The target is 6-carboxy-5,6,7,8-tetrahydropterin synthase.

Target sequence: MFEITVEATFSSGHYLRNYHGKCENPHGHNYRVLVTLQGKELDESGLLLDFKLLKQVMRPVVNYLDHQMINDLKPFDEVNPSAENLARYFYQETSKQMLEMTNGRVSVKDCVMYETDTSMARYFE

Starting nanobody, numbered sequentially along the chain: QLQLVESGGGLVQAGGSMRLSCAASRNIDEMLMGWHRQAPGKQRELVANILADYTNYADSVKGRFTISRDNTKNTVYLQMNSLKVEDTAVYYCAALVFFERSRYWGQGTQVTVSS

The predicted pose of the binder on its target:
Amino acid sequence: MFEITVEATFSSGHYLRNYHGKCENPHGHNYRVLVTLQGKELDESGLLLDFKLLKQVMRPVVNYLDHQMINDLKPFDEVNPSAENLARYFYQETSKQMLEMTNGRVSVKDCVMYETDTSMARYFE
Amino acid sequence: QLQLVESGGGLVQAGGSMRLSCAASRNIDEMLMGWHRQAPGKQRELVANILADYTNYADSVKGRFTISRDNTKNTVYLQMNSLKVEDTAVYYCAALVFFERSRYWGQGTQVTVSS
């Protein structure tokens, strides 16, 4: 089994509804998201997938969230945009493209969302 | 809403070549674009797909078909060389968009390869 990981960053605001604390007030983070792919087979060049291509798969999701108040975006207009829910969102969105693009040879193993340098959530299925 | 319009299909003799075009109604830079085909009595199958520089082909068309894109025209192409009677099908353009759970499809274009 092979794994590869790519990191992307974006900067956005959010607030947590019904938190009853400071996080209920709008505030911002410099997010770091890590997407890990897995698969049993390398391509003819000896790669699981080109890192550049994984970055391209992540770009639409990054662009959707970047420089936004995330609470104003679907599905976060109904779901609190916690690090956990953002990790799940990235996982689900990148998984759709990866499975289709590679005909199932490569899948997303997990996604990690750093809300700060020392605080992160991981989502996997 | 995304609209996809295929063109370039028709009748061709075996061994010949044909190029299909798919014009999209908006920017396709970040979409997984592709061609599928459905022969009479068979299920629709992937022919080729493309995201940026990445291409993937069905085994049955490798070395004969080439997918490409022109993002300035929002258009995807399928160059089909060394055509065989078995390539006879309705060819559909498809797009997988970031926010969609299903693909967008064009109406299809008939390709008929005669011996």

All structures and all shifts in binding described here are computed predictions, and none has been checked by experiment.

The first mutant, E30N+L32F, alters CDR1 of the starting design, and its predicted effect is negative. Neither it nor the start settles into a reliable position on the target, so contacts cannot explain the difference. The starting sequence remains the template, meaning the best design so far and the one on which the next mutant is built.

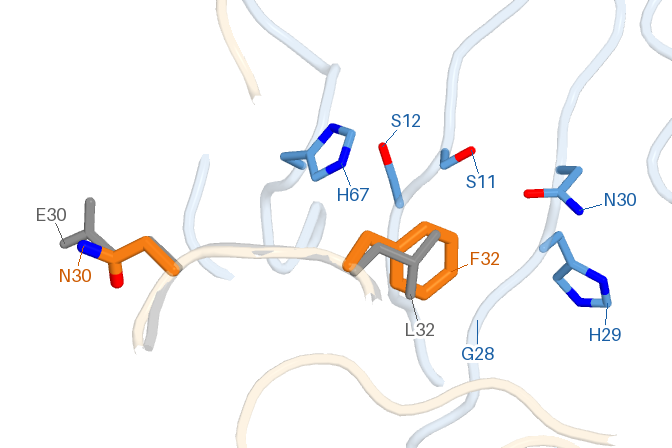
E30N+L32F near target Ser11, His29 and His67, with the old binder laid onto the new pose, old side chains in gray, new ones in orange and target residues in blue. Here and below, any dashes link polar atoms that lie close in one sampled model; the description keeps to bonds found in a majority of the models.

D53E, in CDR2, is expected to help. Glutamate keeps the negative charge and carries it one methylene farther out. The nanobody now takes up a defined pose, although its Glu53 only grazes Gln56 on a target helix, too little contact to account for the gain. This mutant becomes the template.

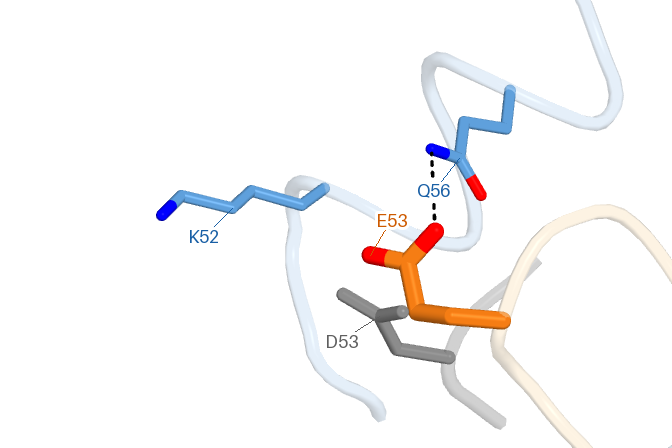
D53E beside target Lys52 and Gln56.

The CDR3 replacement F98T leaves predicted binding about where it was. Binder Phe98 rests against target Pro60, Val61, Glu93 and Gln97. Threonine keeps the first three contacts and hydrogen-bonds to Gln97. Nearby, binder Phe99 reaches target Pro60, and the backbone of binder Glu100 bonds to target Lys96. These additions may make up for the missing ring, but with no net gain the template keeps Phe98.

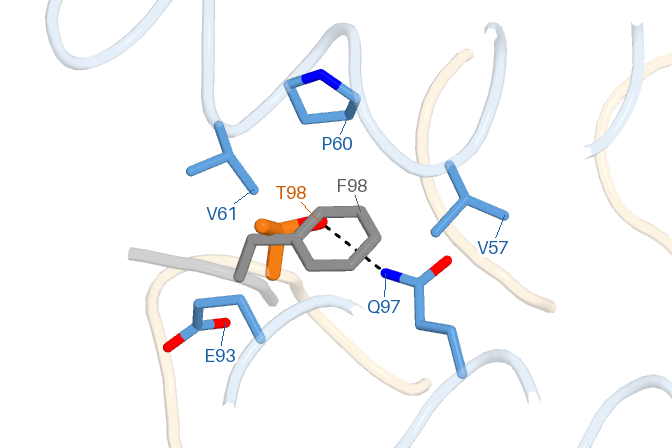
F98T among target Val57, Pro60, Val61, Glu93 and Gln97.

For Y54I+N56W, both in CDR2, the predicted effect is strongly negative. In the template, Tyr54 hydrogen-bonds to target Asp50 and lies against Asp50, Leu53 and Gln56. Binder Asn56 touches target Met101 and bonds to the target's Asn103 and Glu100 backbone. With a branched aliphatic residue in place of the ring and a bulky indole in place of the small amide, no dependable pose remains. Either replacement could be responsible, and neither is kept.

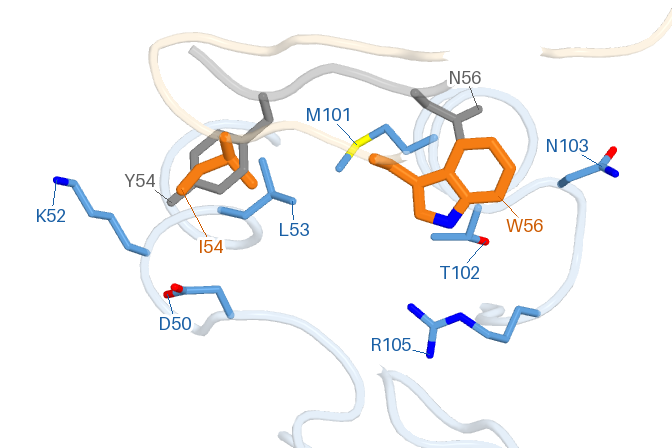
Y54I+N56W with target Asp50, Lys52, Leu53, Met101 and Asn103.

Y54F has a positive predicted effect. Removing the hydroxyl costs the hydrogen bond to target Asp50, but the ring still lies against Asp50 and Leu53 and now meets target Lys52 instead of Gln56. Binder Ala52 picks up that Gln56 contact, and the backbone of binder Tyr57 bonds to target Asn103, while binder Leu32 loses target Glu100. Ring packing seems to matter more here than the hydroxyl, whose bond may not repay the cost of shedding water. Phe54 joins the template.

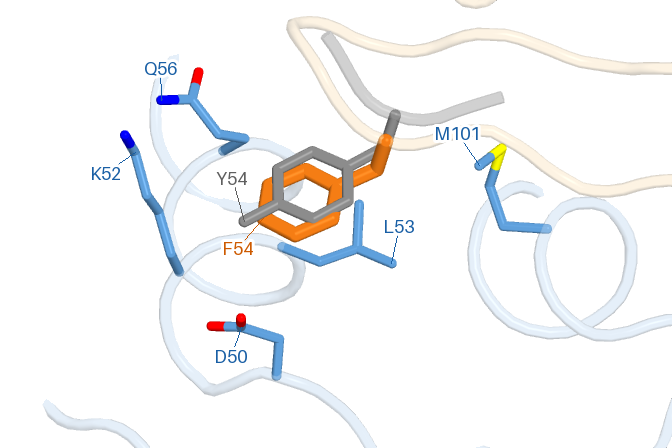
Y54F next to target Asp50, Lys52, Leu53 and Gln56.

On its own, N56W is expected to hurt. Binder Asn56 hydrogen-bonds to the backbone of target Glu100 and Met101, at the end of a helix, and to Asn103 in the following loop. Tryptophan leans on target Thr102 and Asn103 but makes none of those bonds, and the backbone bond from binder Tyr57 also disappears. A small amide probably suits this exposed backbone better than a large ring does. The template keeps Asn56.

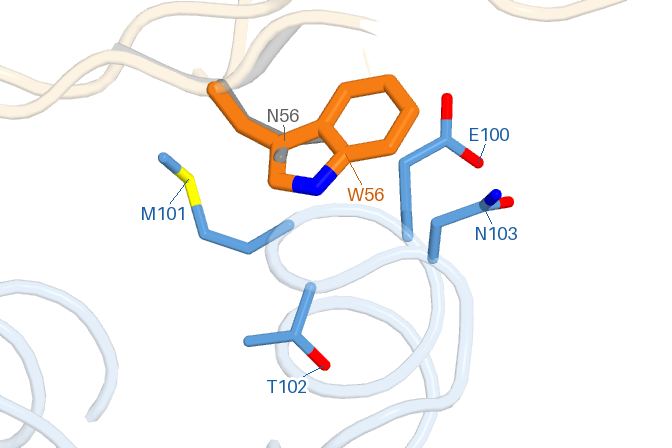
N56W alongside target Glu100, Met101, Thr102 and Asn103.

F54Y+R103L restores the tyrosine and replaces a CDR3 arginine, with a negative predicted effect. Tyr54 regains its hydrogen bond to target Asp50. Binder Arg103 forms a salt bridge with target Glu100, though it also sits near the like charge of target Lys96. Leucine removes both interactions and simply rests against Glu100. Since tyrosine has already ranked below phenylalanine at position 54, the loss cannot be pinned on the missing salt bridge alone. The template is unchanged.

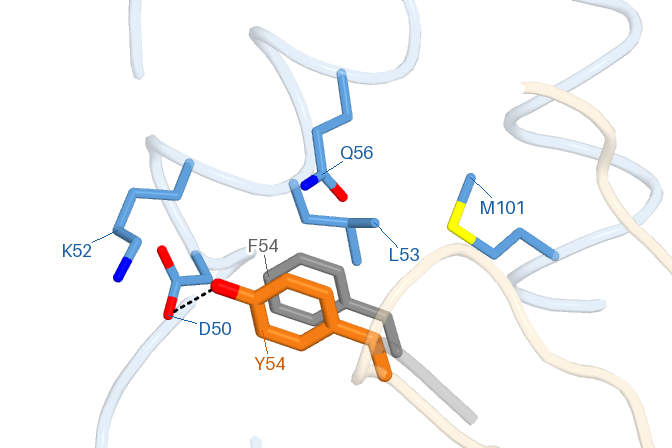
F54Y with target Asp50, Lys52, Leu53 and Gln56.

N56D+R101T is expected to hurt binding. Aspartate is close to asparagine in shape, but its side chain cannot donate a hydrogen bond. Binder position 56 loses its bonds to target Glu100, Met101 and Asn103 and only brushes Met101. In CDR3, Arg101 gives up a salt bridge with target Glu93, and the threonine hardly reaches target Lys96. The missing donor is a plausible cause, though the pair does not separate it from the lost bridge. Both replacements are dropped.

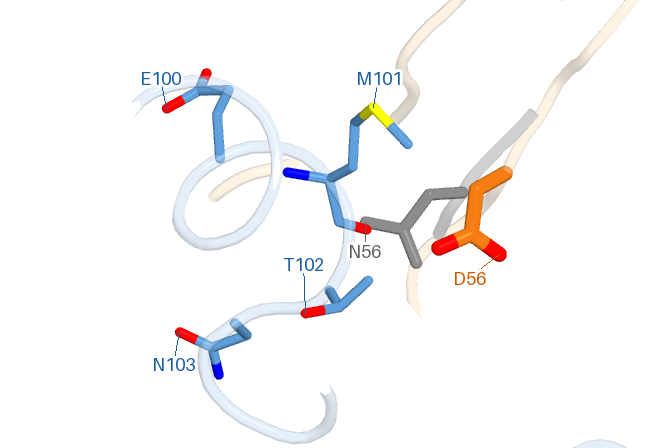
N56D near target Glu100, Met101, Thr102 and Asn103.

With V97P in CDR3, the predicted effect is strongly positive. Valine has no lasting contact with the target, and proline only skims target Lys96 and Gln97, so direct packing explains little. The changes lie mostly elsewhere: the backbone of binder Leu96 bonds to target Gln97, binder Leu32 meets target Glu100, and framework Leu46 reaches target Asn103. Binder Leu51 and Asn56 lose their packing against target Met101, and Asn56 also loses its bond to target Glu100. Proline restricts the backbone, so it may hold CDR3 in a shape that fits the target helix. Pro97 is carried forward.

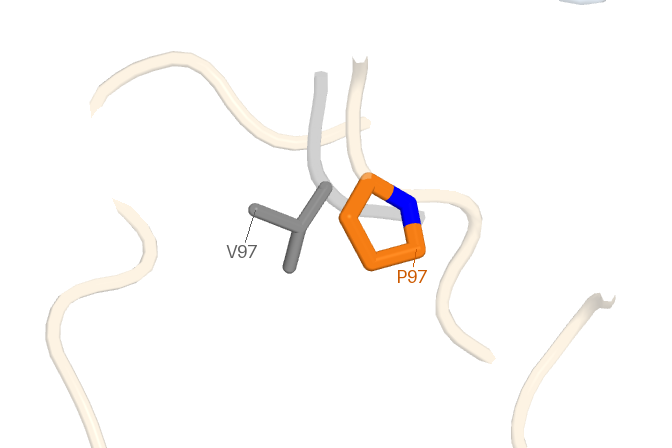
V97P, with no target residue close enough to be drawn.

E30Q+F54K is expected to hurt badly. In the template, Glu30 touches target Pro60, while Phe54 covers target Asp50, Lys52 and Leu53. The mutant has no trustworthy pose. Lysine could in principle pair with Asp50, but it removes the flat ring and brings a positive charge toward target Lys52. That looks more disruptive than the swap to glutamine, although the two are not tested separately. The template stays as it is.

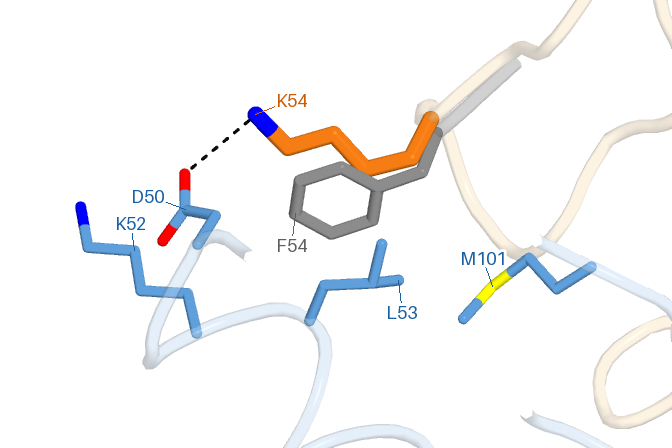
F54K with target Asp50, Lys52, Leu53 and Met101.

The pair N56Q+L96N has a large negative predicted effect. Glutamine at binder position 56 touches target Met101 but no longer bonds to its backbone, which suggests that the amide's reach matters as well as its chemistry. In CDR3, Leu96 lies across target Lys96, Gln97 and Glu100. Asparagine there keeps the backbone bond to Gln97 but packs only against Glu100. Each site loses something, and neither replacement is adopted.

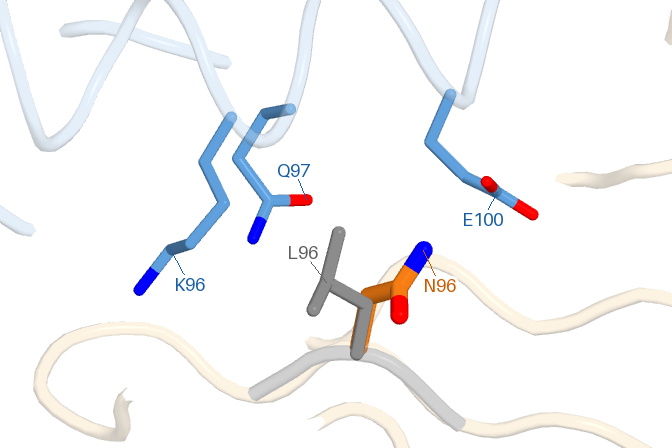
L96N beside target Lys96, Gln97 and Glu100.

For F54D+R103S, the predicted effect is also strongly negative. The mutant gives up both the ring that covers target Asp50, Lys52 and Leu53 and the arginine that pairs with target Glu100, and it can no longer be placed with confidence. An aspartate at binder position 54 may also be repelled by target Asp50. Every mutant so far that removes this ring has lost its pose, though always in company with a second replacement. Phe54 and Arg103 stay.

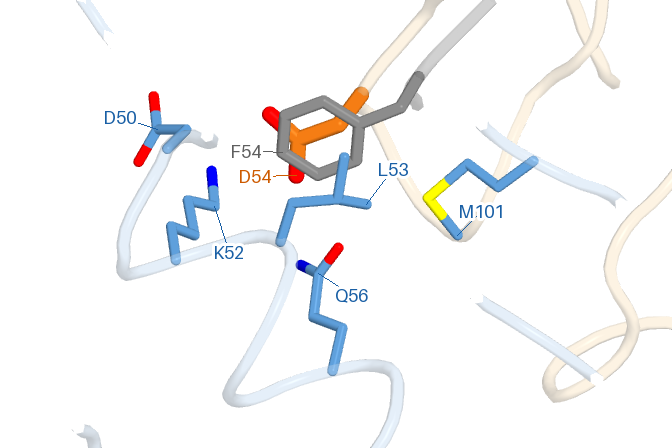
F54D near target Asp50, Lys52, Leu53 and Gln56.

L51F+R101A is expected to help. In CDR2, Leu51 touches only target Leu53, whereas phenylalanine spans target Leu53, Gln56, Val57 and Met101, a largely hydrophobic patch of helical surface. Binder Ala52 loses its contact with target Gln56. By this stage binder Arg101 only grazes target Lys96, so alanine, which makes no stable contact, sacrifices little. Better filling of the patch is the likely explanation, but no single mutant isolates it. Both replacements enter the template.

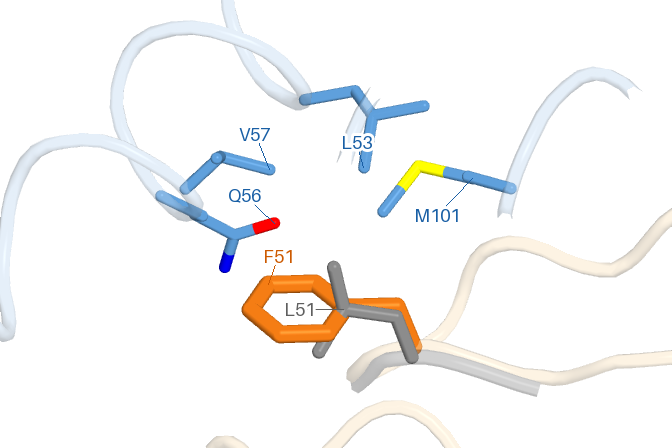
L51F among target Leu53, Gln56, Val57 and Met101.

Combining E53Q+F98S is expected to hurt a great deal. Binder Glu53 now forms a salt bridge with target Lys52, and neutral glutamine holds no steady contact in its place. Binder Phe98 lies against target Val57, Pro60, Val61 and Gln97, while serine scarcely reaches Pro60. Binder Asn49 also loses its hold on target Met101. Threonine was tolerated at position 98 in an earlier template, so the ring may not be essential: serine could be too small, the lost charge could matter, or both. The template keeps Glu53 and Phe98.

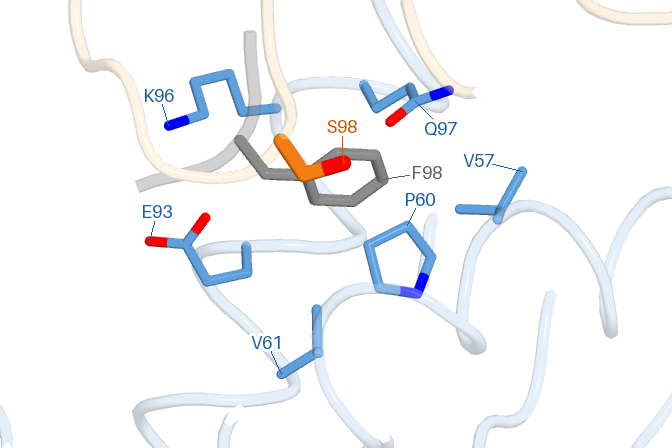
F98S with target Val57, Pro60, Val61 and Gln97.

A101V is predicted to be about neutral. Alanine has no persistent target contact, and valine just brushes target Lys96. This binder position appears to lie at the edge of the interface, where a little extra bulk changes little. Ala101 is retained.

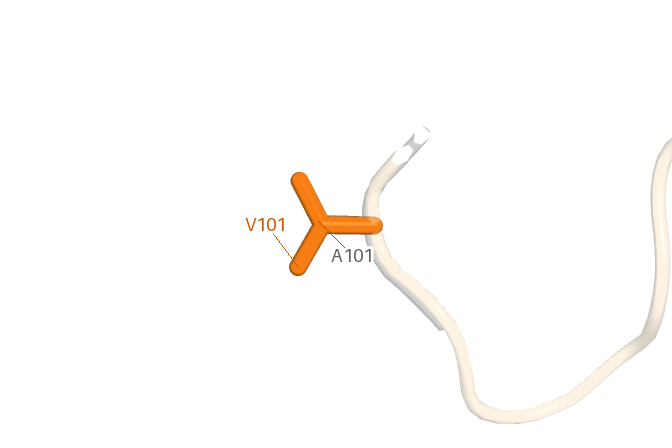
A101V, with no target residue near enough to appear.

The predicted effect of L96Q is negative. Glutamine preserves the backbone bond to target Gln97 and the contact with target Lys96, but loses leucine's packing against target Gln97 and Glu100. Those polar target residues have aliphatic stems, which a branched hydrophobic side chain probably covers better than an amide does. The reduced packing seen with asparagine fits the same reading. Leu96 remains in the template.

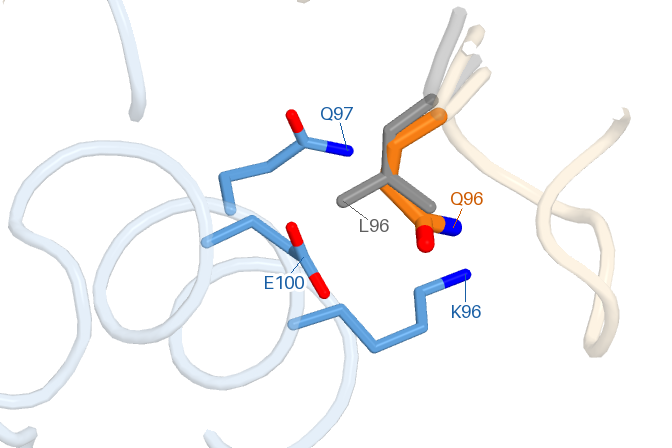
L96Q next to target Lys96, Gln97 and Glu100.

The best design overall is L51F+D53E+Y54F+V97P+R101A, which has a confidently modelled interface and is predicted to bind far better than the start.

Final sequence: QLQLVESGGGLVQAGGSMRLSCAASRNIDEMLMGWHRQAPGKQRELVANIFAEFTNYADSVKGRFTISRDNTKNTVYLQMNSLKVEDTAVYYCAALPFFEASRYWGQGTQVTVSS

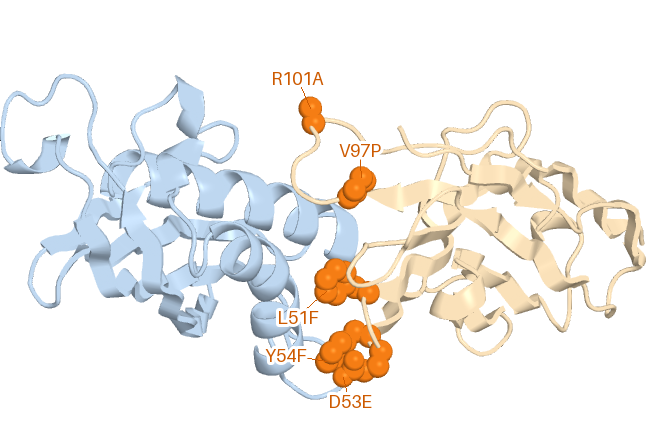
The whole final complex, with the target in pale blue, the binder in pale orange and the side chains that differ from the start as orange spheres.

Against this target, the predictions favor a binder that covers the helical surface with hydrophobic side chains from CDR2 and CDR3, supported by well-placed polar groups. In CDR2, that means Phe54 against target Asp50, Lys52 and Leu53, and probably Phe51 on the patch around target Val57 and Met101. Glutamate is preferred to aspartate at binder position 53, where it pairs with target Lys52. Position 56 favors asparagine, a short donor that joins binder Asn49 in bonding to the backbone of target Met101.

In CDR3, the predictions favor leucine at 96 and especially proline at 97. Binder Phe98 and Phe99 cover the area around target Pro60 and Val61, although threonine ranks about as well at 98 in an early template. Binder Arg103 supplies a salt bridge to target Glu100, whose separate worth is untested, and a small residue suffices at binder position 101. The changes to avoid, as modelled, are a bulkier, longer or acidic residue at 56 and an amide at 96, along with, on the evidence of paired replacements only, a nonaromatic residue at 54 or the joint loss of the charge at 53 and the packing at 98.